Researcher: The target is a ChlI/MoxR AAA lid domain-containing protein from Acidobacteriota, possibly just one domain of it: MTQIRVDDSLLDYIMAIVEATRHSEFLPIGVSPRGSIALRRAAQALAYYEGRDYCIPDDIKRLVLPVLAHRVIVSSKYSSPHKRSDEAEAILAEILRNIEVPL

The starting binder is a nanobody, numbered sequentially along its chain: QVQLVESGGGLVQAGGSLRLSCAASGFDFDYYIMHWYRQAPGKEREWVAAIFVGSGFTHYADSVKGRFTISRDNAKNTVYLQMNSLKPEDTAVYYCNVFDLDSDDPDDHYWGQGTQVTVSS

Backbone model:
């Protein structure tokens, strides 16, 4: 299978997102190192589906929620039990918004 | 041992419909992508559709958008491909493939044996 390129700037972007989840006061359990691998692999798959042999920042951005939302735990202090999945996505979207997208 | 069993293929007239199934067993992956691929005689295998089993996120090849729908039944550990408005160009062996998102293993793709779909004009 053809290797899909992921530039160092995109790997840094993935790691910045993952590190932000681990320092969020809203997420007592953030994304593990295995989750960063999953995001990279999912981004490579998306590039492949779209006929590219390289990833772009949009591949990462589109996959943060689908890949990471169920890999974090939201604090019960800041959420209700019935809305925790929506709150994980909102927290991740805010994290993503605050991280500089590489060129 | 990972096992993927495709079923539901057959002969159908153009404009018709078929639903393929892929029953998966023998693994305990928490998060994975299920794919459908197809291979027509004399052609390279081509990707058709994907579903992220954890989130339900889906993606389709341009040639099948609007005609094919990938879906899942997590209780049965089964993925489906609903194929509508079939064309003779859709004739191929259809393969199910699983890709473990959490694996470091470069051989993390697993394939079924395929099911034949034939669309007559």
């Amino acid at each position: 299978m053809t290797q899909i390129r992921v530039d160092d700037s995109l790997l840094d972007y993935i790691m910045a997102i993952v590190e932000a989840t681990r320092h969020s006061e809203f997420l007592p359990i953030g994304v593990s190192p295995r989750g960063s691998i999953a995001l990279r692999r999912a981004a490579q798959a998306l590039a492949y589906y779209e006929g590219r042999d390289y990833c772009i920042p949009d591949d990462i951005k589109r996959l943060v929620l689908p890949v990471l939302a169920h890999r974090v735990i939201v604090s019960s202090k800041y959420s209700s039990p019935h809305k925790r999945s929506d709150e994980a996505e909102a927290i991740l979207a805010e994290i993503l918004r605050n991280i500089e997208v590489p060129l | 041992q990972v096992q993927l069993v495709e079923s539901g293929g057959g002969l159908v007239q153009a404009g018709g419909s078929l639903r393929l199934s892929c029953a998966a067993s023998g693994f305990d992956f928490d998060y994975y992508i299920m794919h459908w691929y197809r291979q027509a005689p004399g052609k390279e295998r081509e990707w058709v559709a994907a579903i992220f089993v954890g989130s339900g996120f889906t993606h389709y090849a341009d040639s099948v958008k609007g005609r094919f729908t990938i879906s899942r039944d997590n209780a049965k550990n089964t993925v489906y491909l609903q194929m509508n408005s079939l064309k003779p160009e859709d004739t191929a062996v259809y393969y199910c493939n699983v890709f473990d998102l959490d694996s470091d293993d470069p051989d993390d793709h697993y394939w079924g044996q395929g099911t034949q779909v034939t669309v007559s004009s």

Where does it sit?

Modeller: On a mostly helical surface. All structures and binding effects here come from assessing computer-modelled interfaces, not from measurement. The nanobody's CDR2 covers a hydrophobic patch of target Ala42, Leu63, Pro66 and Val67, while its His35, Trp47, Ala50 and His59 surround target Tyr49. CDR1 reaches the target's His70 and Arg71, and CDR3 runs past its Arg34 and Arg41.

Researcher: Each candidate is compared with the parent, the best design so far. What does Tyr31Asp/Gly54Asn do to the nanobody?

Modeller: Predicted binding is greatly reduced. In the parent, Tyr31 of CDR1 lies against target His70 and Arg71 and hydrogen-bonds to the His70 backbone, while Gly54 of CDR2 grazes His70. The candidate has no reliable placement, so neither substitution can be singled out.

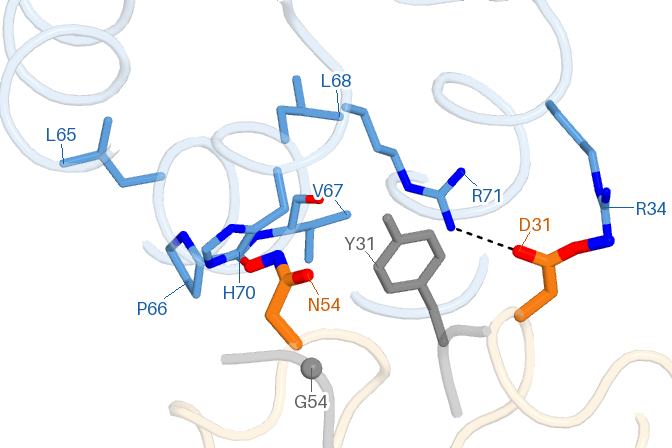
Tyr31Asp/Gly54Asn near target His70 and Arg71, with old side chains gray, new ones orange and target residues blue, as in all close-ups. Dashes in these pictures mark polar contacts in a single prediction; the text follows the consensus of the predictions, so the two can differ.

Researcher: What about Phe99Ala/Asp100Leu, in CDR3?

Modeller: Predicted binding is sharply reduced. The parent holds target Arg41 with the Phe99 ring and the Asp100 backbone. Alanine offers little packing surface and leucine removes a charge, but with no dependable pose, either could be responsible.

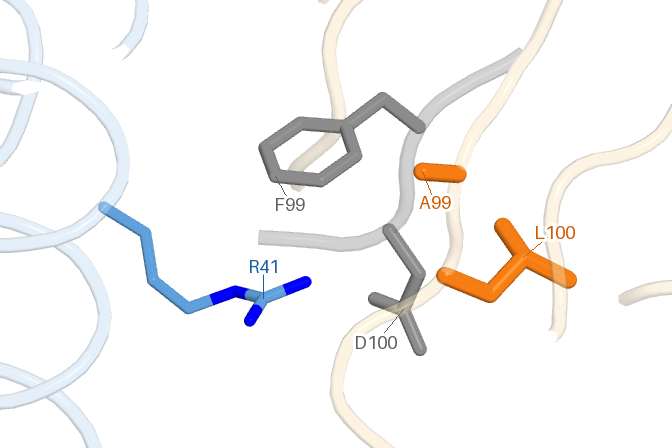
Phe99Ala/Asp100Leu laid onto the parent's pose, beside target Arg41.

Researcher: And His35Trp/Phe57Ile?

Modeller: This pair leaves predicted binding much reduced, and the placement uncertain. The parent's His35, in CDR1, touches and hydrogen-bonds to target Tyr49, while its Phe57, in CDR2, covers Leu63 and Pro66. Tryptophan may crowd the first site, or isoleucine may underfill the second.

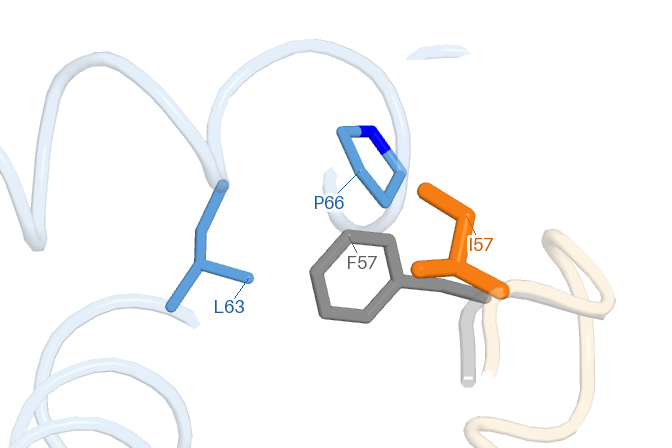
Phe57Ile laid onto the parent's pose, with target Leu63 and Pro66.

Researcher: How does Phe99Met fare?

Modeller: Predicted binding is improved, and this becomes the parent. Both side chains rest against target Arg41, so the contacts alone don't explain the gain. Flexible methionine may follow the arginine's hydrocarbon stem better than a rigid ring.

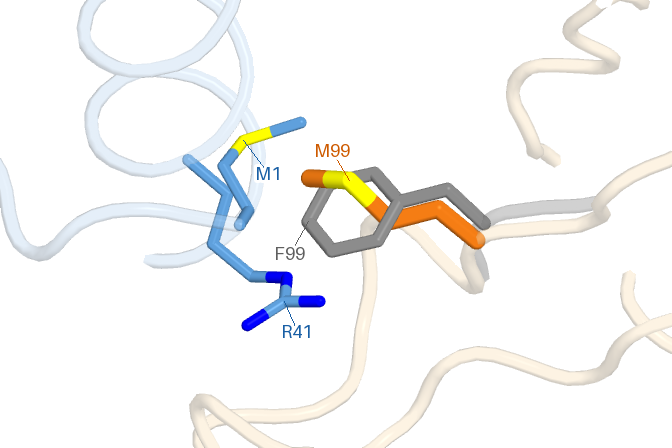
Phe99Met with target Met1 and Arg41.

Researcher: What happens with Tyr31Leu/Asp108Arg?

Modeller: Predicted binding is reduced. Leu31 loses the tyrosine's hydrogen bond and packing at target His70, and only brushes Arg71. In CDR3, Arg108 is as marginal to target Arg41 as aspartate was, but brings a like charge near it. Either could outweigh the contact that the binder's Met99 gains with target Met1.

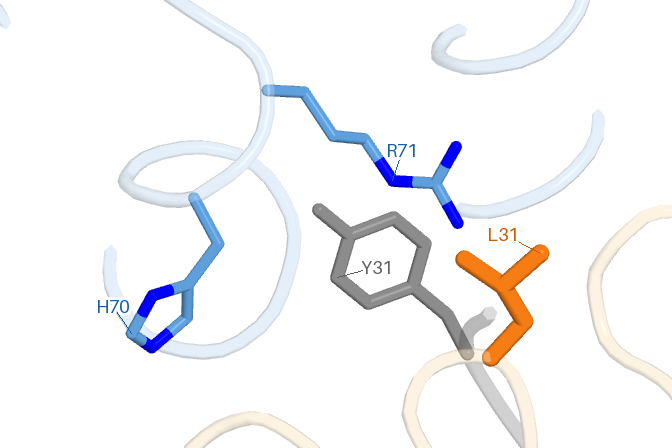
Tyr31Leu with target His70 and Arg71.

Researcher: And Ile33Leu/Phe52Val?

Modeller: Here predicted binding is strongly reduced, with no trustworthy pose. The parent's Ile33, in CDR1, only skims target Ala45 and Tyr49, whereas its Phe52, in CDR2, spans Ala42, Leu63 and Val67. Valine may be too short to fill that patch, though the pair doesn't isolate it.

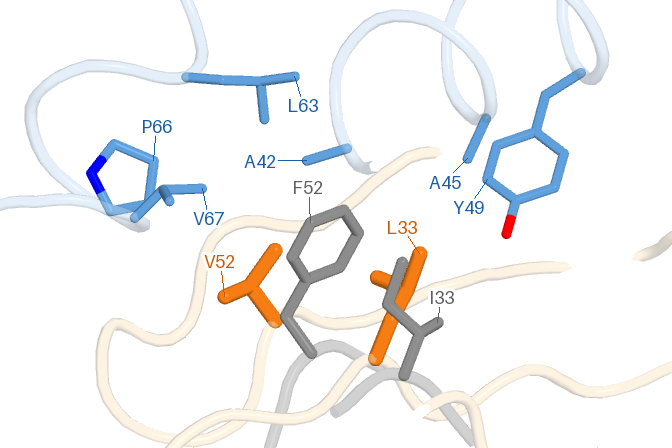
Ile33Leu/Phe52Val with target Ala42, Ala45, Tyr49, Leu63 and Val67.

Researcher: What does Ser55Ala/Leu101Phe give?

Modeller: Greatly reduced predicted binding. Ala55 in CDR2 keeps serine's contact with target Pro66. In CDR3, Phe101 retains leucine's contacts with target Ala38, Arg41 and Ala42, adding Ala45 and a backbone hydrogen bond to Arg41. But the pose shifts: the binder's Tyr31 leaves His70 and Arg71, and its Trp47 leaves Tyr48. The larger ring may push the nanobody out of register.

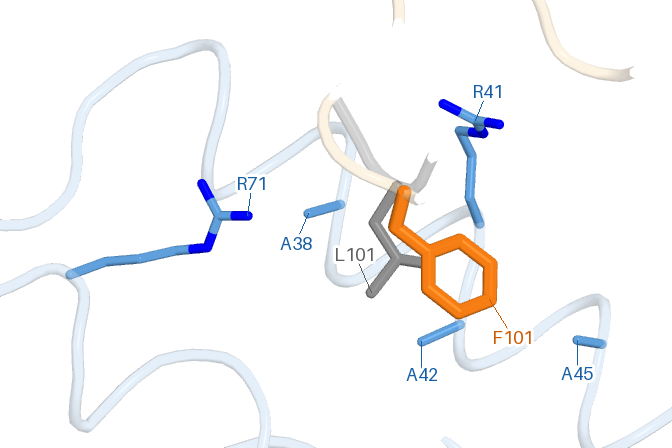
Leu101Phe with target Ala38, Arg41, Ala42 and Ala45.

Researcher: How about Ile33Leu/His59Trp?

Modeller: Predicted binding is reduced. Leu33 meets target Tyr49 more fully, and Trp59 in CDR2 keeps histidine's contacts with Leu46 and Tyr49. However, the binder's Phe57 loses target Leu63 and its His109 loses Met1, perhaps because the extra bulk disturbs the fit. Leu33 permits a pose here, which points toward Phe52Val as the earlier problem.

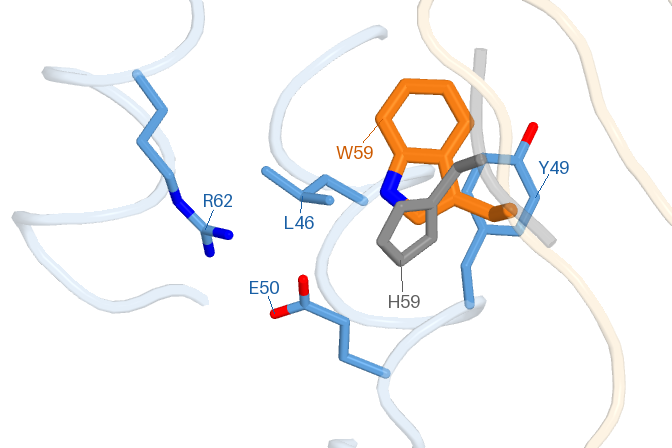
His59Trp with target Leu46, Tyr49, Glu50 and Arg62.

Researcher: And Gly54Ile/His109Glu?

Modeller: Predicted binding is improved, so both substitutions carry forward. Ile54 sits against target His70, which glycine hardly reached. Glu109 in CDR3 largely gives up histidine's contact with target Met1, while the binder's Asp104 gains a salt bridge to Arg40. Added packing and negative charge near a basic surface could both help.

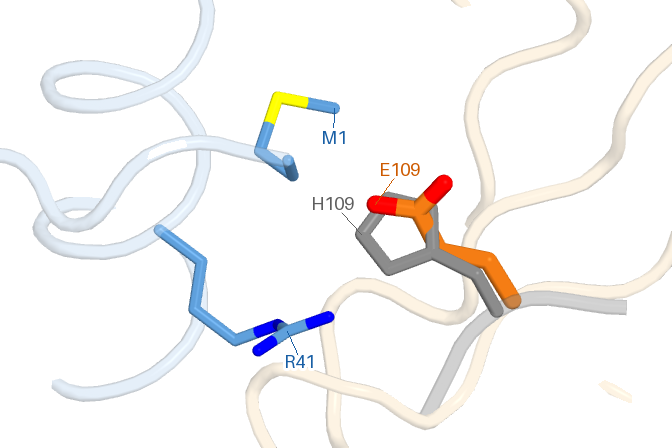
His109Glu with target Met1 and Arg41.

Researcher: What comes of Phe57Glu/Ser103Phe?

Modeller: Reduced predicted binding. Glu57 only skims target Arg62, Leu63 and Pro66, where phenylalanine covered the latter two, and the binder's His59 loses Leu46. Phe103 in CDR3 keeps serine's backbone hydrogen bond to target Arg41. A charge on the hydrophobic patch seems the likelier cost.

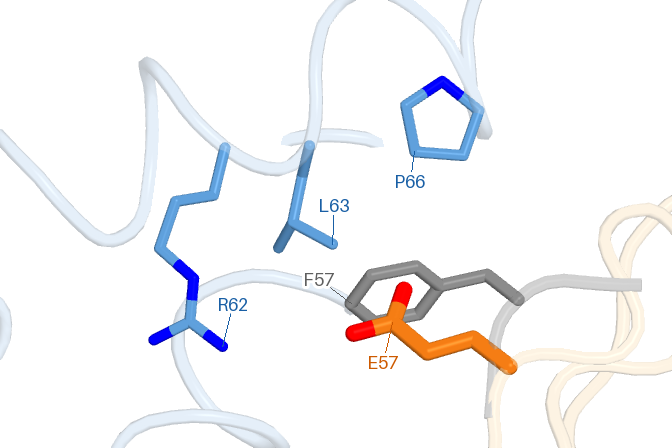
Phe57Glu with target Arg62, Leu63 and Pro66.

Researcher: And Ile54Tyr/Asp100Glu?

Modeller: With these, predicted binding is reduced. Tyr54 makes only glancing contact with target His70, where isoleucine fitted closely. Glu100 preserves the backbone hydrogen bond to target Arg41. Lost packing could explain the result, though the longer acid might also unsettle CDR3.

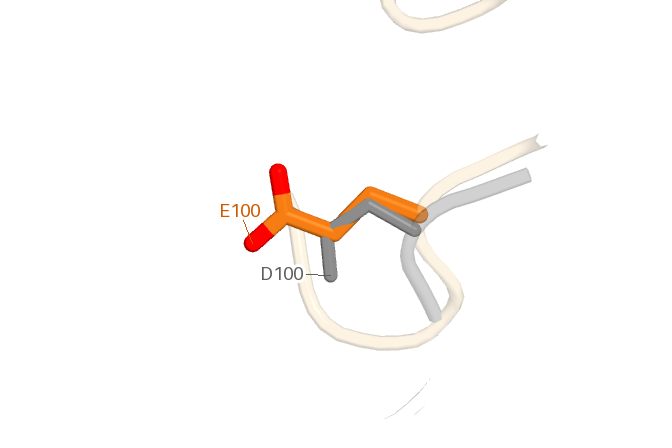
Asp100Glu, with no target residue close enough to draw.

Researcher: What about Ile54Val?

Modeller: Predicted binding is essentially unchanged, and the parent keeps Ile54. Valine also rests against target His70, suggesting that a compact, branched hydrophobic side chain is enough.

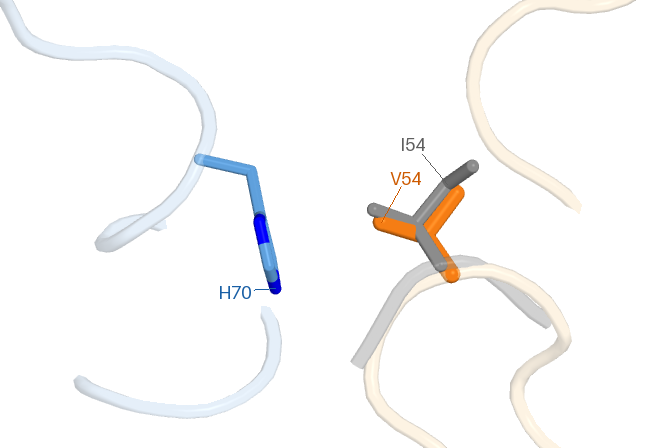
Ile54Val with target His70.

Researcher: And Leu101Phe alone?

Modeller: Predicted binding is severely reduced, and the nanobody has no convincing placement. This time the substitution is isolated. Leucine fits among target Ala38, Arg41 and Ala42, and both phenylalanine candidates suggest that this space poorly accommodates a ring.

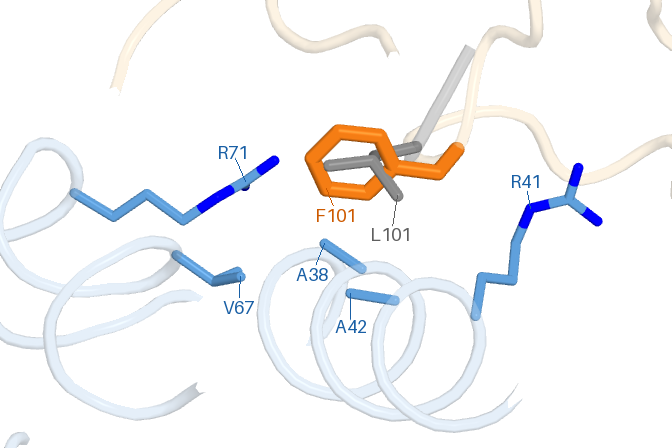
Leu101Phe with target Ala38, Arg41 and Ala42.

Researcher: How does Asp105Tyr/Asp108Ile do, in CDR3?

Modeller: Predicted binding is about unchanged, so the parent stays. Asp105's backbone hydrogen bond to target Arg41 and Asp108's faint contact with it disappear, and neither replacement steadily touches the target. The binder's Asp104 switches its salt bridge from Arg40 to Arg34, and its His59 gains contact with Glu50. This stretch of loop seems adaptable.

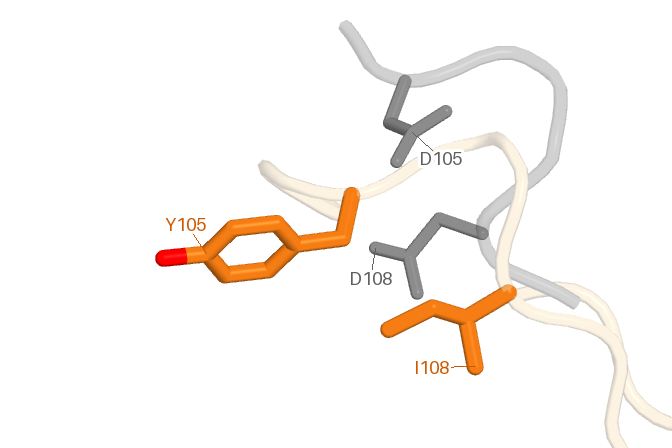
Asp105Tyr/Asp108Ile, with no target residue close enough to draw.

Researcher: And Asp104Val?

Modeller: It leaves predicted binding practically unchanged and isn't kept. Valine gives up the salt bridge to target Arg40 and most contact with Ile37, and the binder's Ser103 loses its backbone hydrogen bond to Arg41. The contacts don't explain this tolerance, though exposed salt bridges often contribute little.

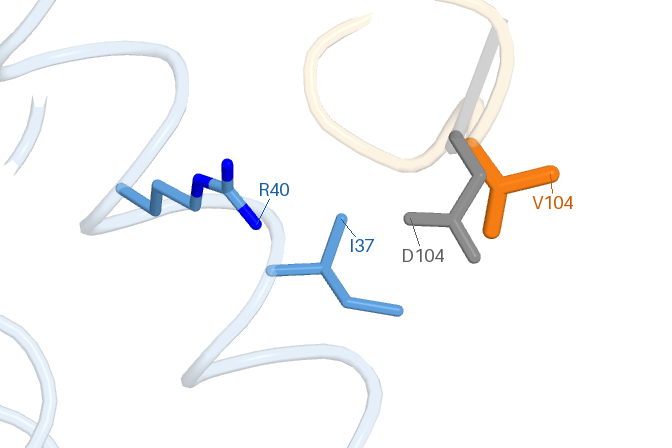
Asp104Val with target Ile37 and Arg40.

Researcher: What does Tyr31Asp/Ser103Thr do?

Modeller: Predicted binding is improved, making this the parent. Asp31 replaces tyrosine's packing and backbone bond at target His70 with a hydrogen bond to that residue, still touches Arg71, and forms a salt bridge with it. Thr103 keeps the backbone hydrogen bond to target Arg41. Charge pairing plausibly helps, though it isn't isolated. Asp31 fared badly alongside Asn54, so that loss may reflect the asparagine or the different parent.

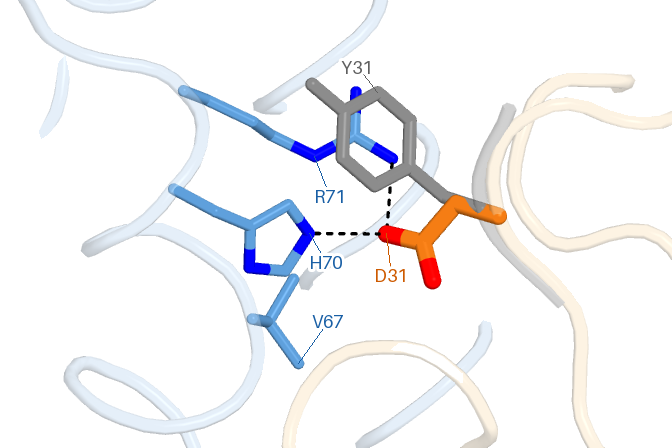
Tyr31Asp with target Val67, His70 and Arg71.

Researcher: And Ile33Phe/Asp100Gly?

Modeller: Predicted binding is greatly reduced. Phe33 reaches target Ala42, Ala45 and Tyr49, Gly100 keeps the backbone bond to Arg41, and the binder's Ser55 gains a hydrogen bond to the Pro66 backbone. Yet its Phe52 loses Ala42, Trp47 loses Tyr48, and Asp31 loses its packing against Arg71. The ring may displace its neighbours, or glycine may loosen CDR3.

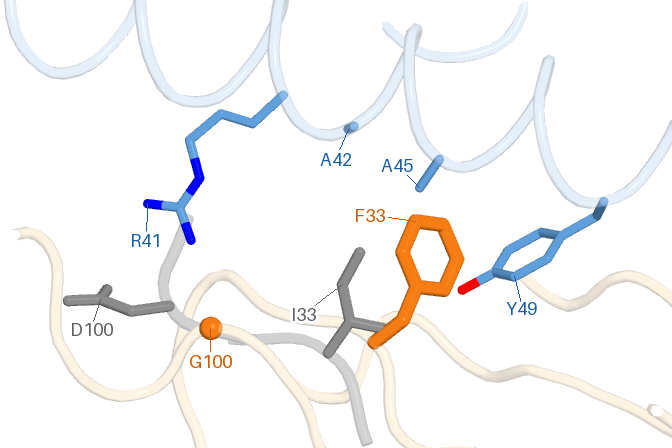
Ile33Phe/Asp100Gly with target Arg41, Ala42, Ala45 and Tyr49.

Researcher: What about Met99Leu/Asp108Ala?

Modeller: Predicted binding is roughly unchanged, so the parent stands. Leu99 only brushes target Met1 and Arg41, while Ala108 stays as peripheral to Arg41 as aspartate was. Close packing at 99 may therefore matter less than having a medium-sized, non-aromatic side chain.

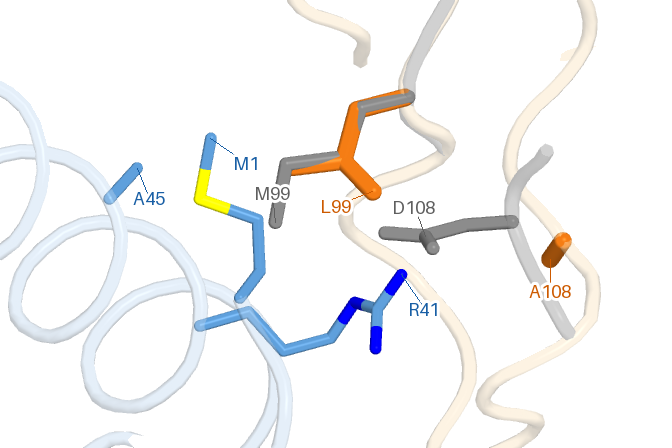
Met99Leu/Asp108Ala with target Met1, Arg41 and Ala45.

Researcher: Which design comes out best overall?

Modeller: The one carrying Tyr31Asp/Gly54Ile/Phe99Met/Ser103Thr/His109Glu. Its predicted binding is greatly improved over the start, and its modelled interface is confident: QVQLVESGGGLVQAGGSLRLSCAASGFDFDDYIMHWYRQAPGKEREWVAAIFVISGFTHYADSVKGRFTISRDNAKNTVYLQMNSLKPEDTAVYYCNVMDLDTDDPDDEYWGQGTQVTVSS

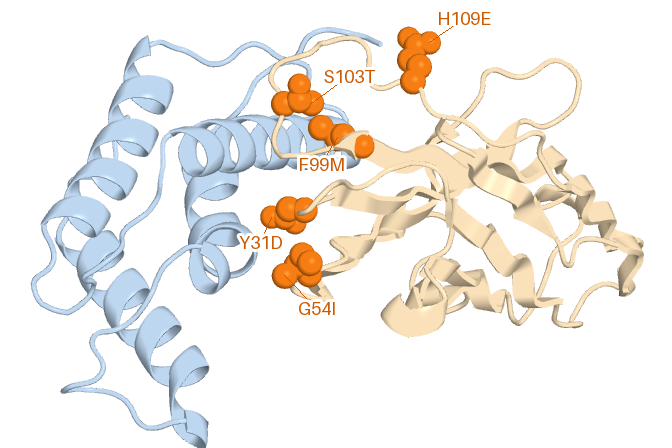
The final complex, with the target pale blue, the binder pale orange and side chains that differ from the start as orange spheres.

Researcher: So what does this target want from a binder?

Modeller: The predictions favor a closely fitted hydrophobic centre with polar partners around it. The binder's Phe52 and Phe57 cover the patch around target Leu63, and its Leu101 fits against Ala38, Arg41 and Ala42. Its His35, Ala50, His59 and framework Tyr37 and Trp47 engage target Tyr48 and Tyr49.

At the rim, they favor isoleucine or valine at binder position 54, against target His70, and methionine or perhaps leucine at 99, beside Arg41. The binder's Asp31 and Asp102 pair with target Arg71, while CDR3 backbone hydrogen bonds hold Arg34 and Arg41. Binder positions 104, 105 and 108 look more forgiving.

The clearest thing to avoid is phenylalanine at 101. On the weaker evidence of paired substitutions, the predictions also disfavor larger rings at 33, 35 and 59, tyrosine at 54, losing the rings at 52 and 57, and replacing Asp100. Extra contacts at one position count for little in these models when they cost the fit elsewhere.